Nanobody variants against a YciI family protein

The target is a YciI family protein from Pseudomonadota. Its site consists of a helical stretch rich in charged residues, together with a nearby strand and loop.

Target sequence: MPYAISWMDEPGTAELRLELRGAHLDYMRENLARVLASGGLLDDPGEVGLGGLILLDIDSREEAEDFVKADPFYTGGVYKNPVITRWRKAFYDGKAFI

Starting nanobody sequence: AVQLQASGGGFVQPGGSLRLSCAASGFTFSSFEMGWFRQAPGKEREFVSYISVTGRWTYYADSVKGRFTISRDNSKNTVYLQMNSLRAEDTATYYCAKPSGIYVDLSRGDAAYWGQGTQVTVSS

All structures and effects on binding described here are computed predictions, not measurements. Numbering is sequential along each chain and follows no antibody scheme. Each step changes the nanobody and is compared with the baseline, the best design up to that point.

At the start, the nanobody's CDR1 meets target R21 through a backbone hydrogen bond from S31 and a salt bridge from E33. In CDR2, V53, T54, R56, W57 and Y59 together cover target G22, D26, R29 and E30. In CDR3, I102 lies against target L18 and R21, while Y103 reaches R17, the strand and the loop.

Step 1 changes W to Y at position 57 and I to G at position 102. W57 hydrogen bonds to target D26 and rests against D26, R29 and E30, while I102 touches target L18 and R21. The pair is predicted to be strongly deleterious, and no reliable binding arrangement emerges. Both changes remove nonpolar surface, a plausible cause, but their effects cannot be separated.

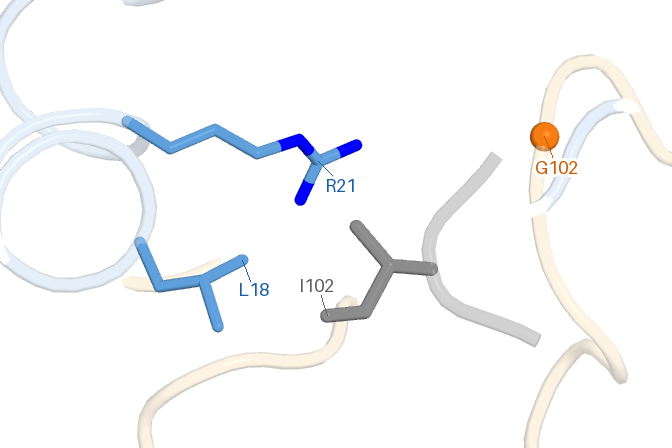
I to G at position 102, overlaid on the baseline pose, with the old residue in gray, the new in orange, and target L18 and R21 in blue. Dashes in these pictures mark polar contacts in a single prediction; the description keeps to bonds found in a majority of the models.

Step 2 changes R to K at position 56 and L to P at position 106. R56 lies against target D26 and E30 and forms a salt bridge with the latter; L106, in CDR3, has no consistent target contact. The combination is predicted to be beneficial and becomes the baseline. K56 keeps the salt bridge and the D26 contact, and P106 makes no steady contact either. The contacts do not explain the gain.

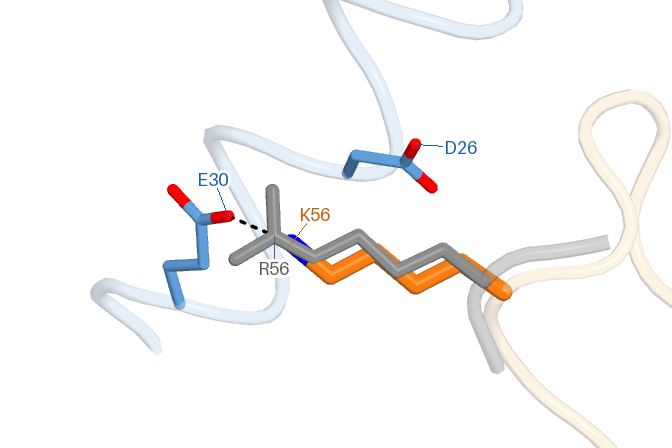
R to K at position 56, with target D26 and E30.

Step 3 changes K back to R at position 56, where the lysine touches target D26 and pairs with E30. This is predicted to be neutral, so K56 stays. Arginine makes the same salt bridge and adds packing against E30, and either positive residue appears to serve. That points to P106 as the source of the previous gain, perhaps through the shape of CDR3.

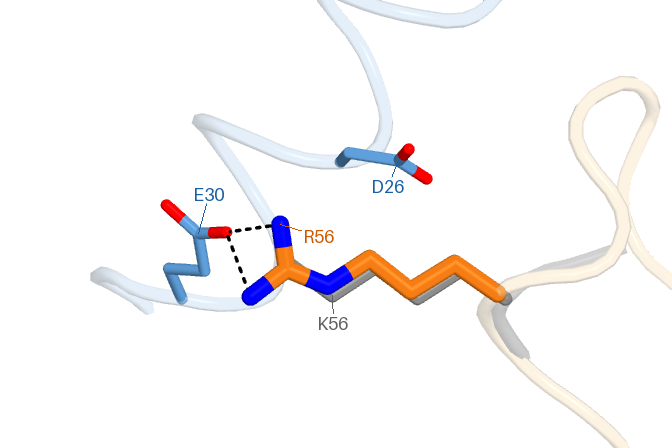
K to R at position 56, with target D26 and E30.

Step 4 changes V to S at position 53 and I to Q at position 102. V53 sits over target G22, and I102 against target L18 and R21. Together the changes are predicted to be strongly deleterious, leaving the nanobody's placement uncertain. Each puts a polar group where a hydrocarbon side chain meets the helical surface, so either could be responsible.

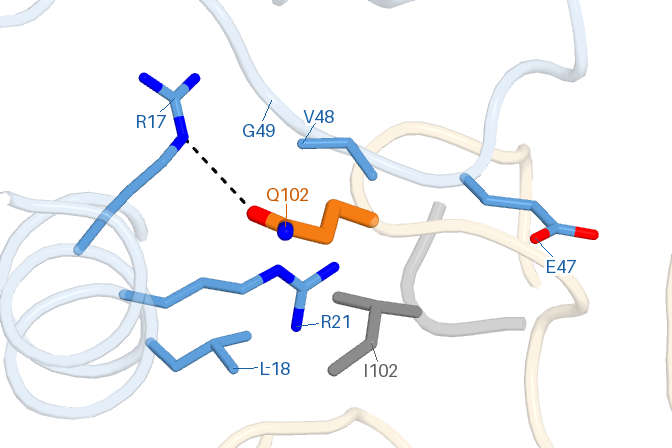
I to Q at position 102, with target R17, L18, R21 and E47 to G49.

Step 5 changes Y to W at position 103. The tyrosine hydrogen bonds to target R17 and nestles against L42, E47, V48 and G49. This single change is predicted to be strongly deleterious. There is no dependable model of the new contacts, but an aromatic ring alone seems insufficient: tryptophan is bulkier and lacks the hydroxyl.

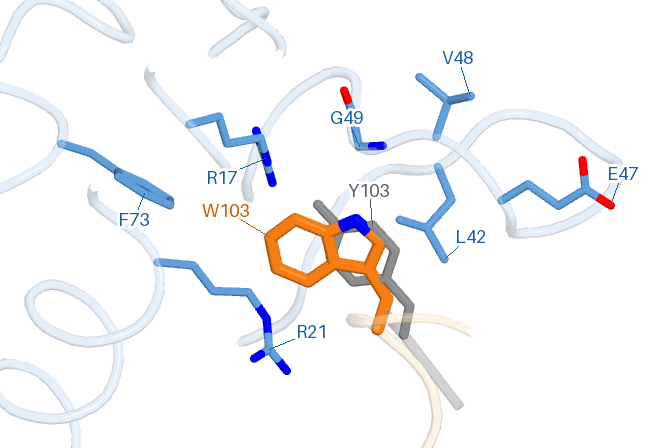
Y to W at position 103, with target residues including R17, L42 and E47 to G49.

Step 6 changes I to L at position 102. Besides touching target L18 and R21, I102 has a backbone hydrogen bond with R21. The swap is predicted to be deleterious, and the baseline stands. Leucine keeps the hydrogen bond and the L18 contact but no longer packs against R21. Since the two side chains are isomers, the place where they branch probably matters to the fit.

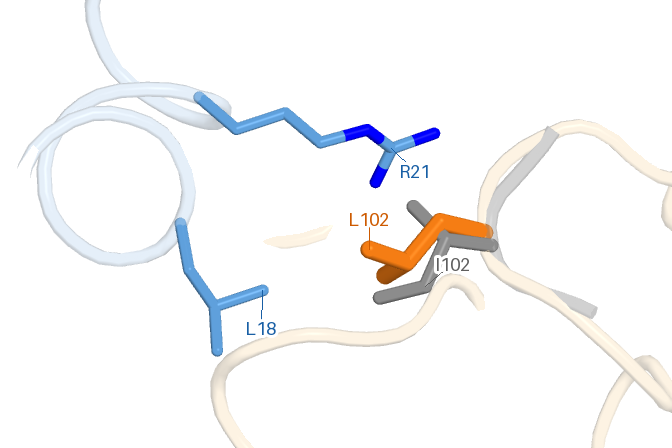
I to L at position 102, with target L18 and R21.

Step 7 changes W to D at position 57 and I to S at position 102. In this baseline W57 hydrogen bonds to target D26 and leans on D26 and R29, while I102 covers target L18 and R21. The predicted effect is strongly deleterious, with no well-defined complex. Lost packing at either position could explain it, as could a negative charge brought close to target D26.

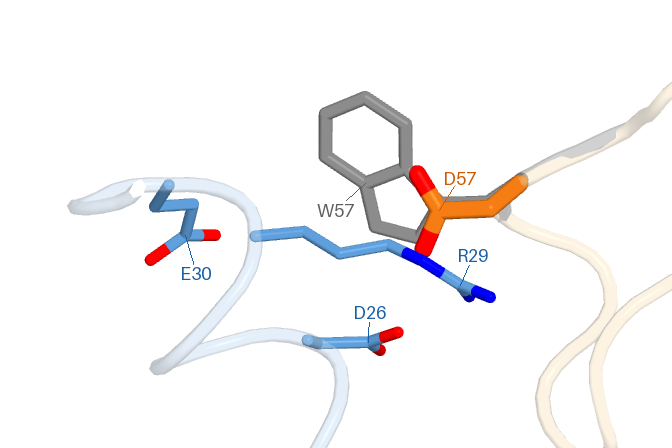
W to D at position 57, overlaid on the baseline pose, with target D26, R29 and E30.

Step 8 changes S to Y at position 52 and T to S at position 54, both in CDR2. S52 only grazes target D26 and R29; T54 contacts target G22 and D26 and hydrogen bonds to D26. This pair is predicted to be beneficial and is carried forward. Y52 now lies against target L25 and R29. S54 keeps the hydrogen bond without threonine's packing, and the nanobody's W57 loses its own hydrogen bond to D26. The new ring contacts may outweigh these losses, although neither change is tested alone.

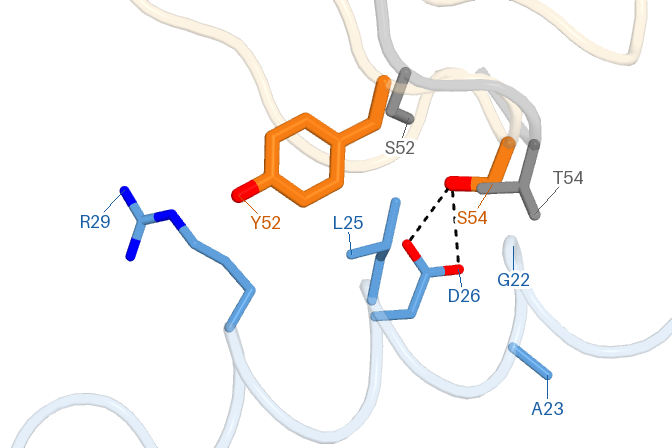
S to Y at position 52 and T to S at position 54, with target G22, A23, L25, D26 and R29.

Step 9 changes W to Y at position 57 and I to Y at position 102. W57 spans target D26, R29 and E30, and I102 meets target L18 and R21. The result is predicted to be strongly deleterious, and the variant cannot be placed reliably. A tyrosine ring may fit poorly in isoleucine's space, or cover less of the helix than tryptophan does.

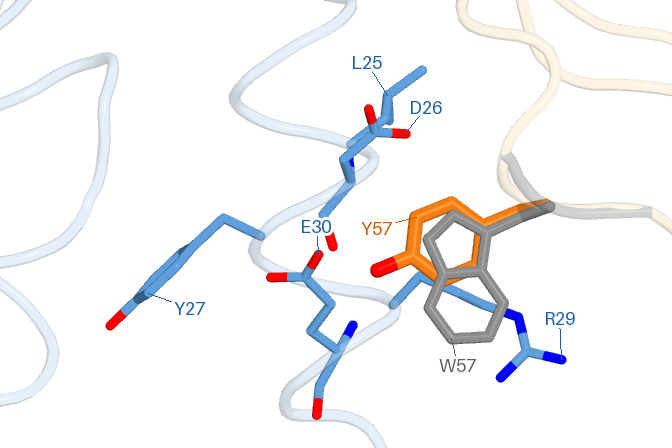
W to Y at position 57, overlaid on the baseline pose, with target L25, D26, Y27, R29 and E30.

Step 10 changes E to D at position 33 and Y to L at position 103. E33 forms the salt bridge with target R21; Y103 hydrogen bonds to target R17 and touches L42, E47 and G49. In combination they are predicted to be strongly deleterious, and the new contacts are unresolved. Aspartate keeps the charge with less reach, and leucine has neither ring nor hydroxyl, so both may contribute.

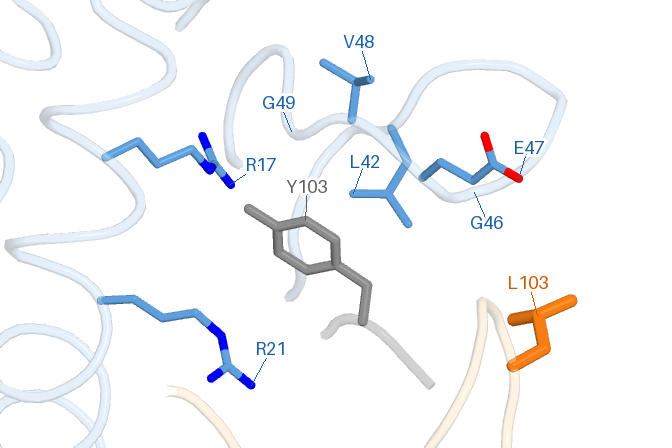
Y to L at position 103, overlaid on the baseline pose, with target R17, R21, L42 and G46 to G49.

Step 11 changes Y to N at position 52 and Y to F at position 103. Y52 rests on target L25 and R29, while Y103 joins target R17 to the strand and loop contacts. A strongly deleterious effect is predicted, without a trustworthy bound structure. Losing the ring at position 52 or the hydroxyl at position 103 could account for it, and the pairing leaves open whether phenylalanine alone is tolerated.

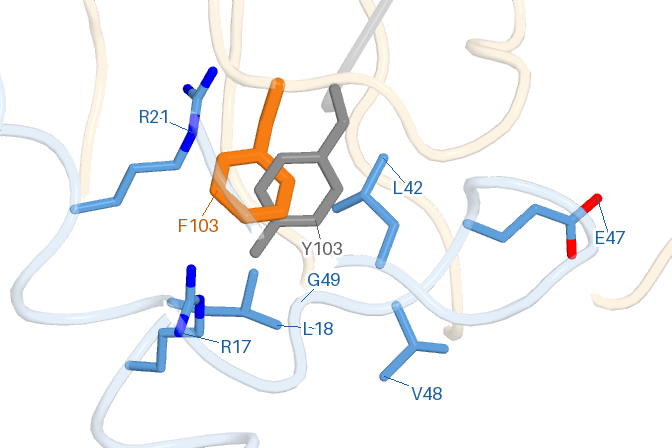
Y to F at position 103, with target R17, L18, R21, L42 and E47 to G49.

Step 12 changes S to Y at position 31, whose serine contacts the target through a backbone hydrogen bond with R21. The change is predicted to be beneficial, and Y31 joins the baseline. The hydrogen bond persists, and the tyrosine settles against target L18. Covering more of this hydrophobic side chain while keeping the existing bond is the likely source of the gain.

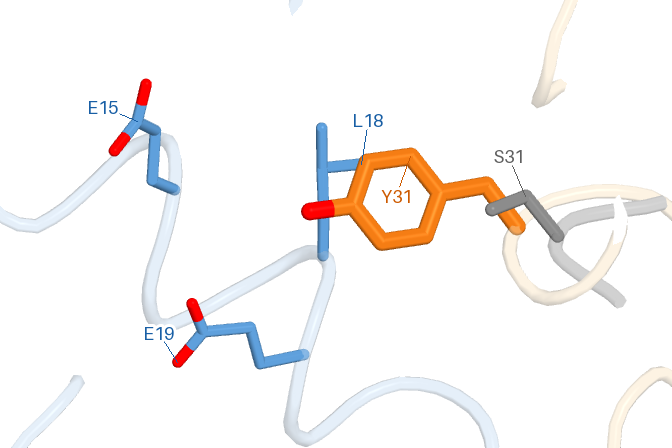
S to Y at position 31, with target E15, L18 and E19.

Step 13 changes S to T at position 54 and I to T at position 102. S54 hydrogen bonds to target D26, and I102 lies on target L18 and R21. These changes are predicted to be strongly deleterious and yield no clear binding mode. Earlier baselines accommodate T54, so suspicion falls on T102, which is branched like isoleucine but smaller and more polar. The step does not isolate it, however.

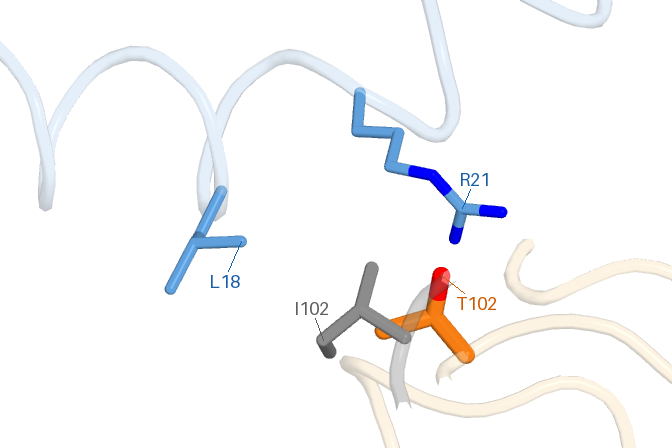
I to T at position 102, overlaid on the baseline pose, with target L18 and R21.

Step 14 changes Y to V at position 31 and I to D at position 102. Both old residues touch target L18 and make backbone hydrogen bonds with R21. The prediction is strongly deleterious, with the nanobody's position left in doubt. The changes may uncover L18 from two sides while placing a charge against it.

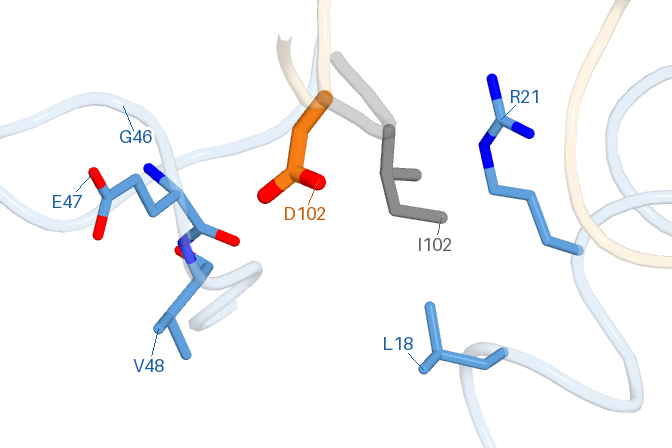
I to D at position 102, overlaid on the baseline pose, with target L18, R21 and G46 to V48.

Step 15 changes Y to R at position 31 and Y to H at position 52. Y31 contacts target L18 and R21, and Y52 contacts target L25 and R29. Replacing both is predicted to be strongly deleterious. R31 still touches L18 and gains a salt bridge with target E15, and the nanobody's Y59 gains a hydrogen bond to R29. However, the backbone bond from position 31 to R21 is gone, and H52 merely brushes L25. The added polar contacts apparently do not make up for what is lost.

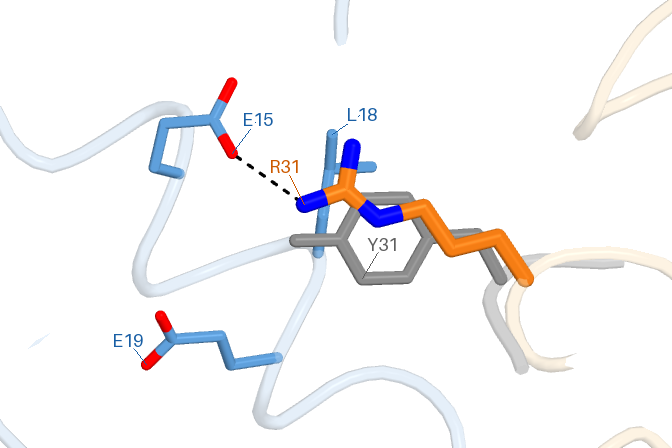
Y to R at position 31, with target E15, L18 and E19.

Step 16 changes I to D at position 102, where isoleucine packs against target L18 and R21. On its own, this is predicted to be strongly deleterious, and no convincing complex forms in the model. A short, charged side chain is probably costly to bury against leucine, even with an arginine nearby. This change would be enough to explain step 14, which therefore says little about V31.

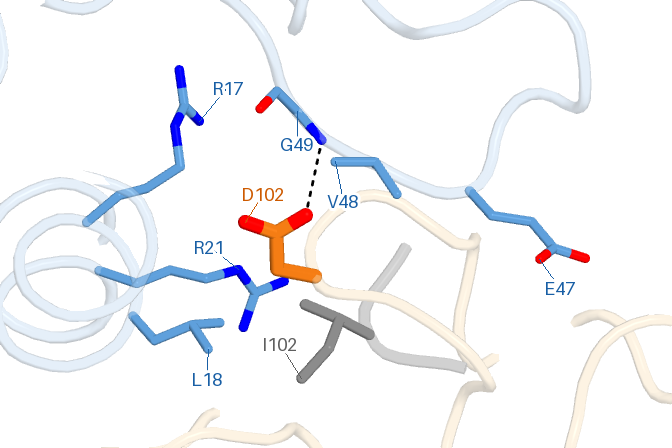
I to D at position 102, with target R17, L18, R21 and E47 to G49.

Step 17 changes E to Y at position 33 and Y to L at position 103. E33 pairs with target R21, while Y103 hydrogen bonds to target R17 and lies against L42 and E47 to G49. The two together are predicted to be strongly deleterious, and their contacts cannot be assigned. Removing the charge for the salt bridge may hurt, but L103 is also present in step 10 and could explain both results.

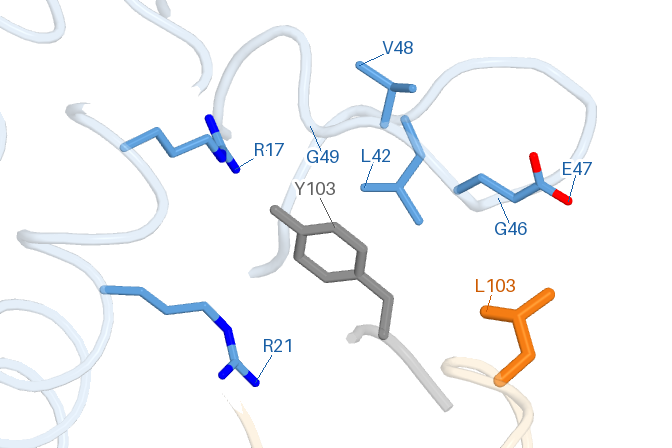
Y to L at position 103, overlaid on the baseline pose, with target R17, R21, L42 and G46 to G49.

The best design overall is the baseline set in step 12. It carries S to Y at positions 31 and 52, T to S at position 54, R to K at position 56 and L to P at position 106. Relative to the start, this set is predicted to be strongly beneficial, and the interface is modelled with confidence.

Final nanobody sequence: AVQLQASGGGFVQPGGSLRLSCAASGFTFSYFEMGWFRQAPGKEREFVSYIYVSGKWTYYADSVKGRFTISRDNSKNTVYLQMNSLRAEDTATYYCAKPSGIYVDPSRGDAAYWGQGTQVTVSS

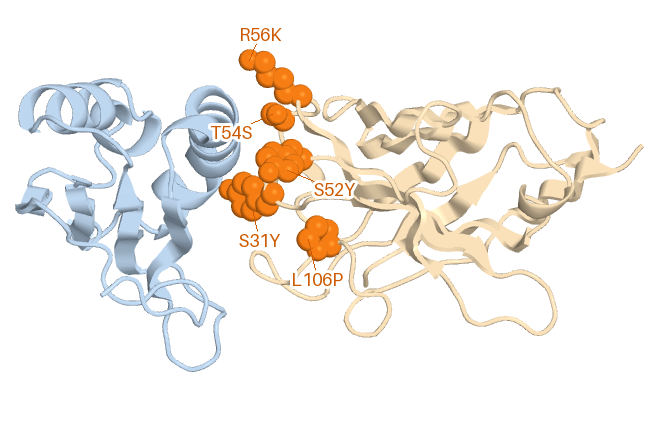
The final complex, with the target in pale blue, the nanobody in pale orange, and side chains that differ from the start as orange spheres.

The predictions most clearly favor two CDR3 residues: isoleucine at position 102, against target L18 and R21, and tyrosine at position 103, bonded to target R17 and packed against the strand and loop. Even leucine at the first or tryptophan at the second is disfavored. They also favor tyrosine at position 31 to cover more of target L18, and accept either lysine or arginine at position 56, opposite target E30.

On the weaker evidence of paired changes, the predictions favor tyrosine at position 52 over target L25 and R29, a small hydroxyl side chain at 54 for target D26, tryptophan at 57 along the helix, and glutamate at 33 for target R21. Proline at 106 seems to help without steady contact. They argue against small, polar or charged residues at position 102, against replacing Y103, and against trading aromatic packing for extra polar contacts, however charged this site looks.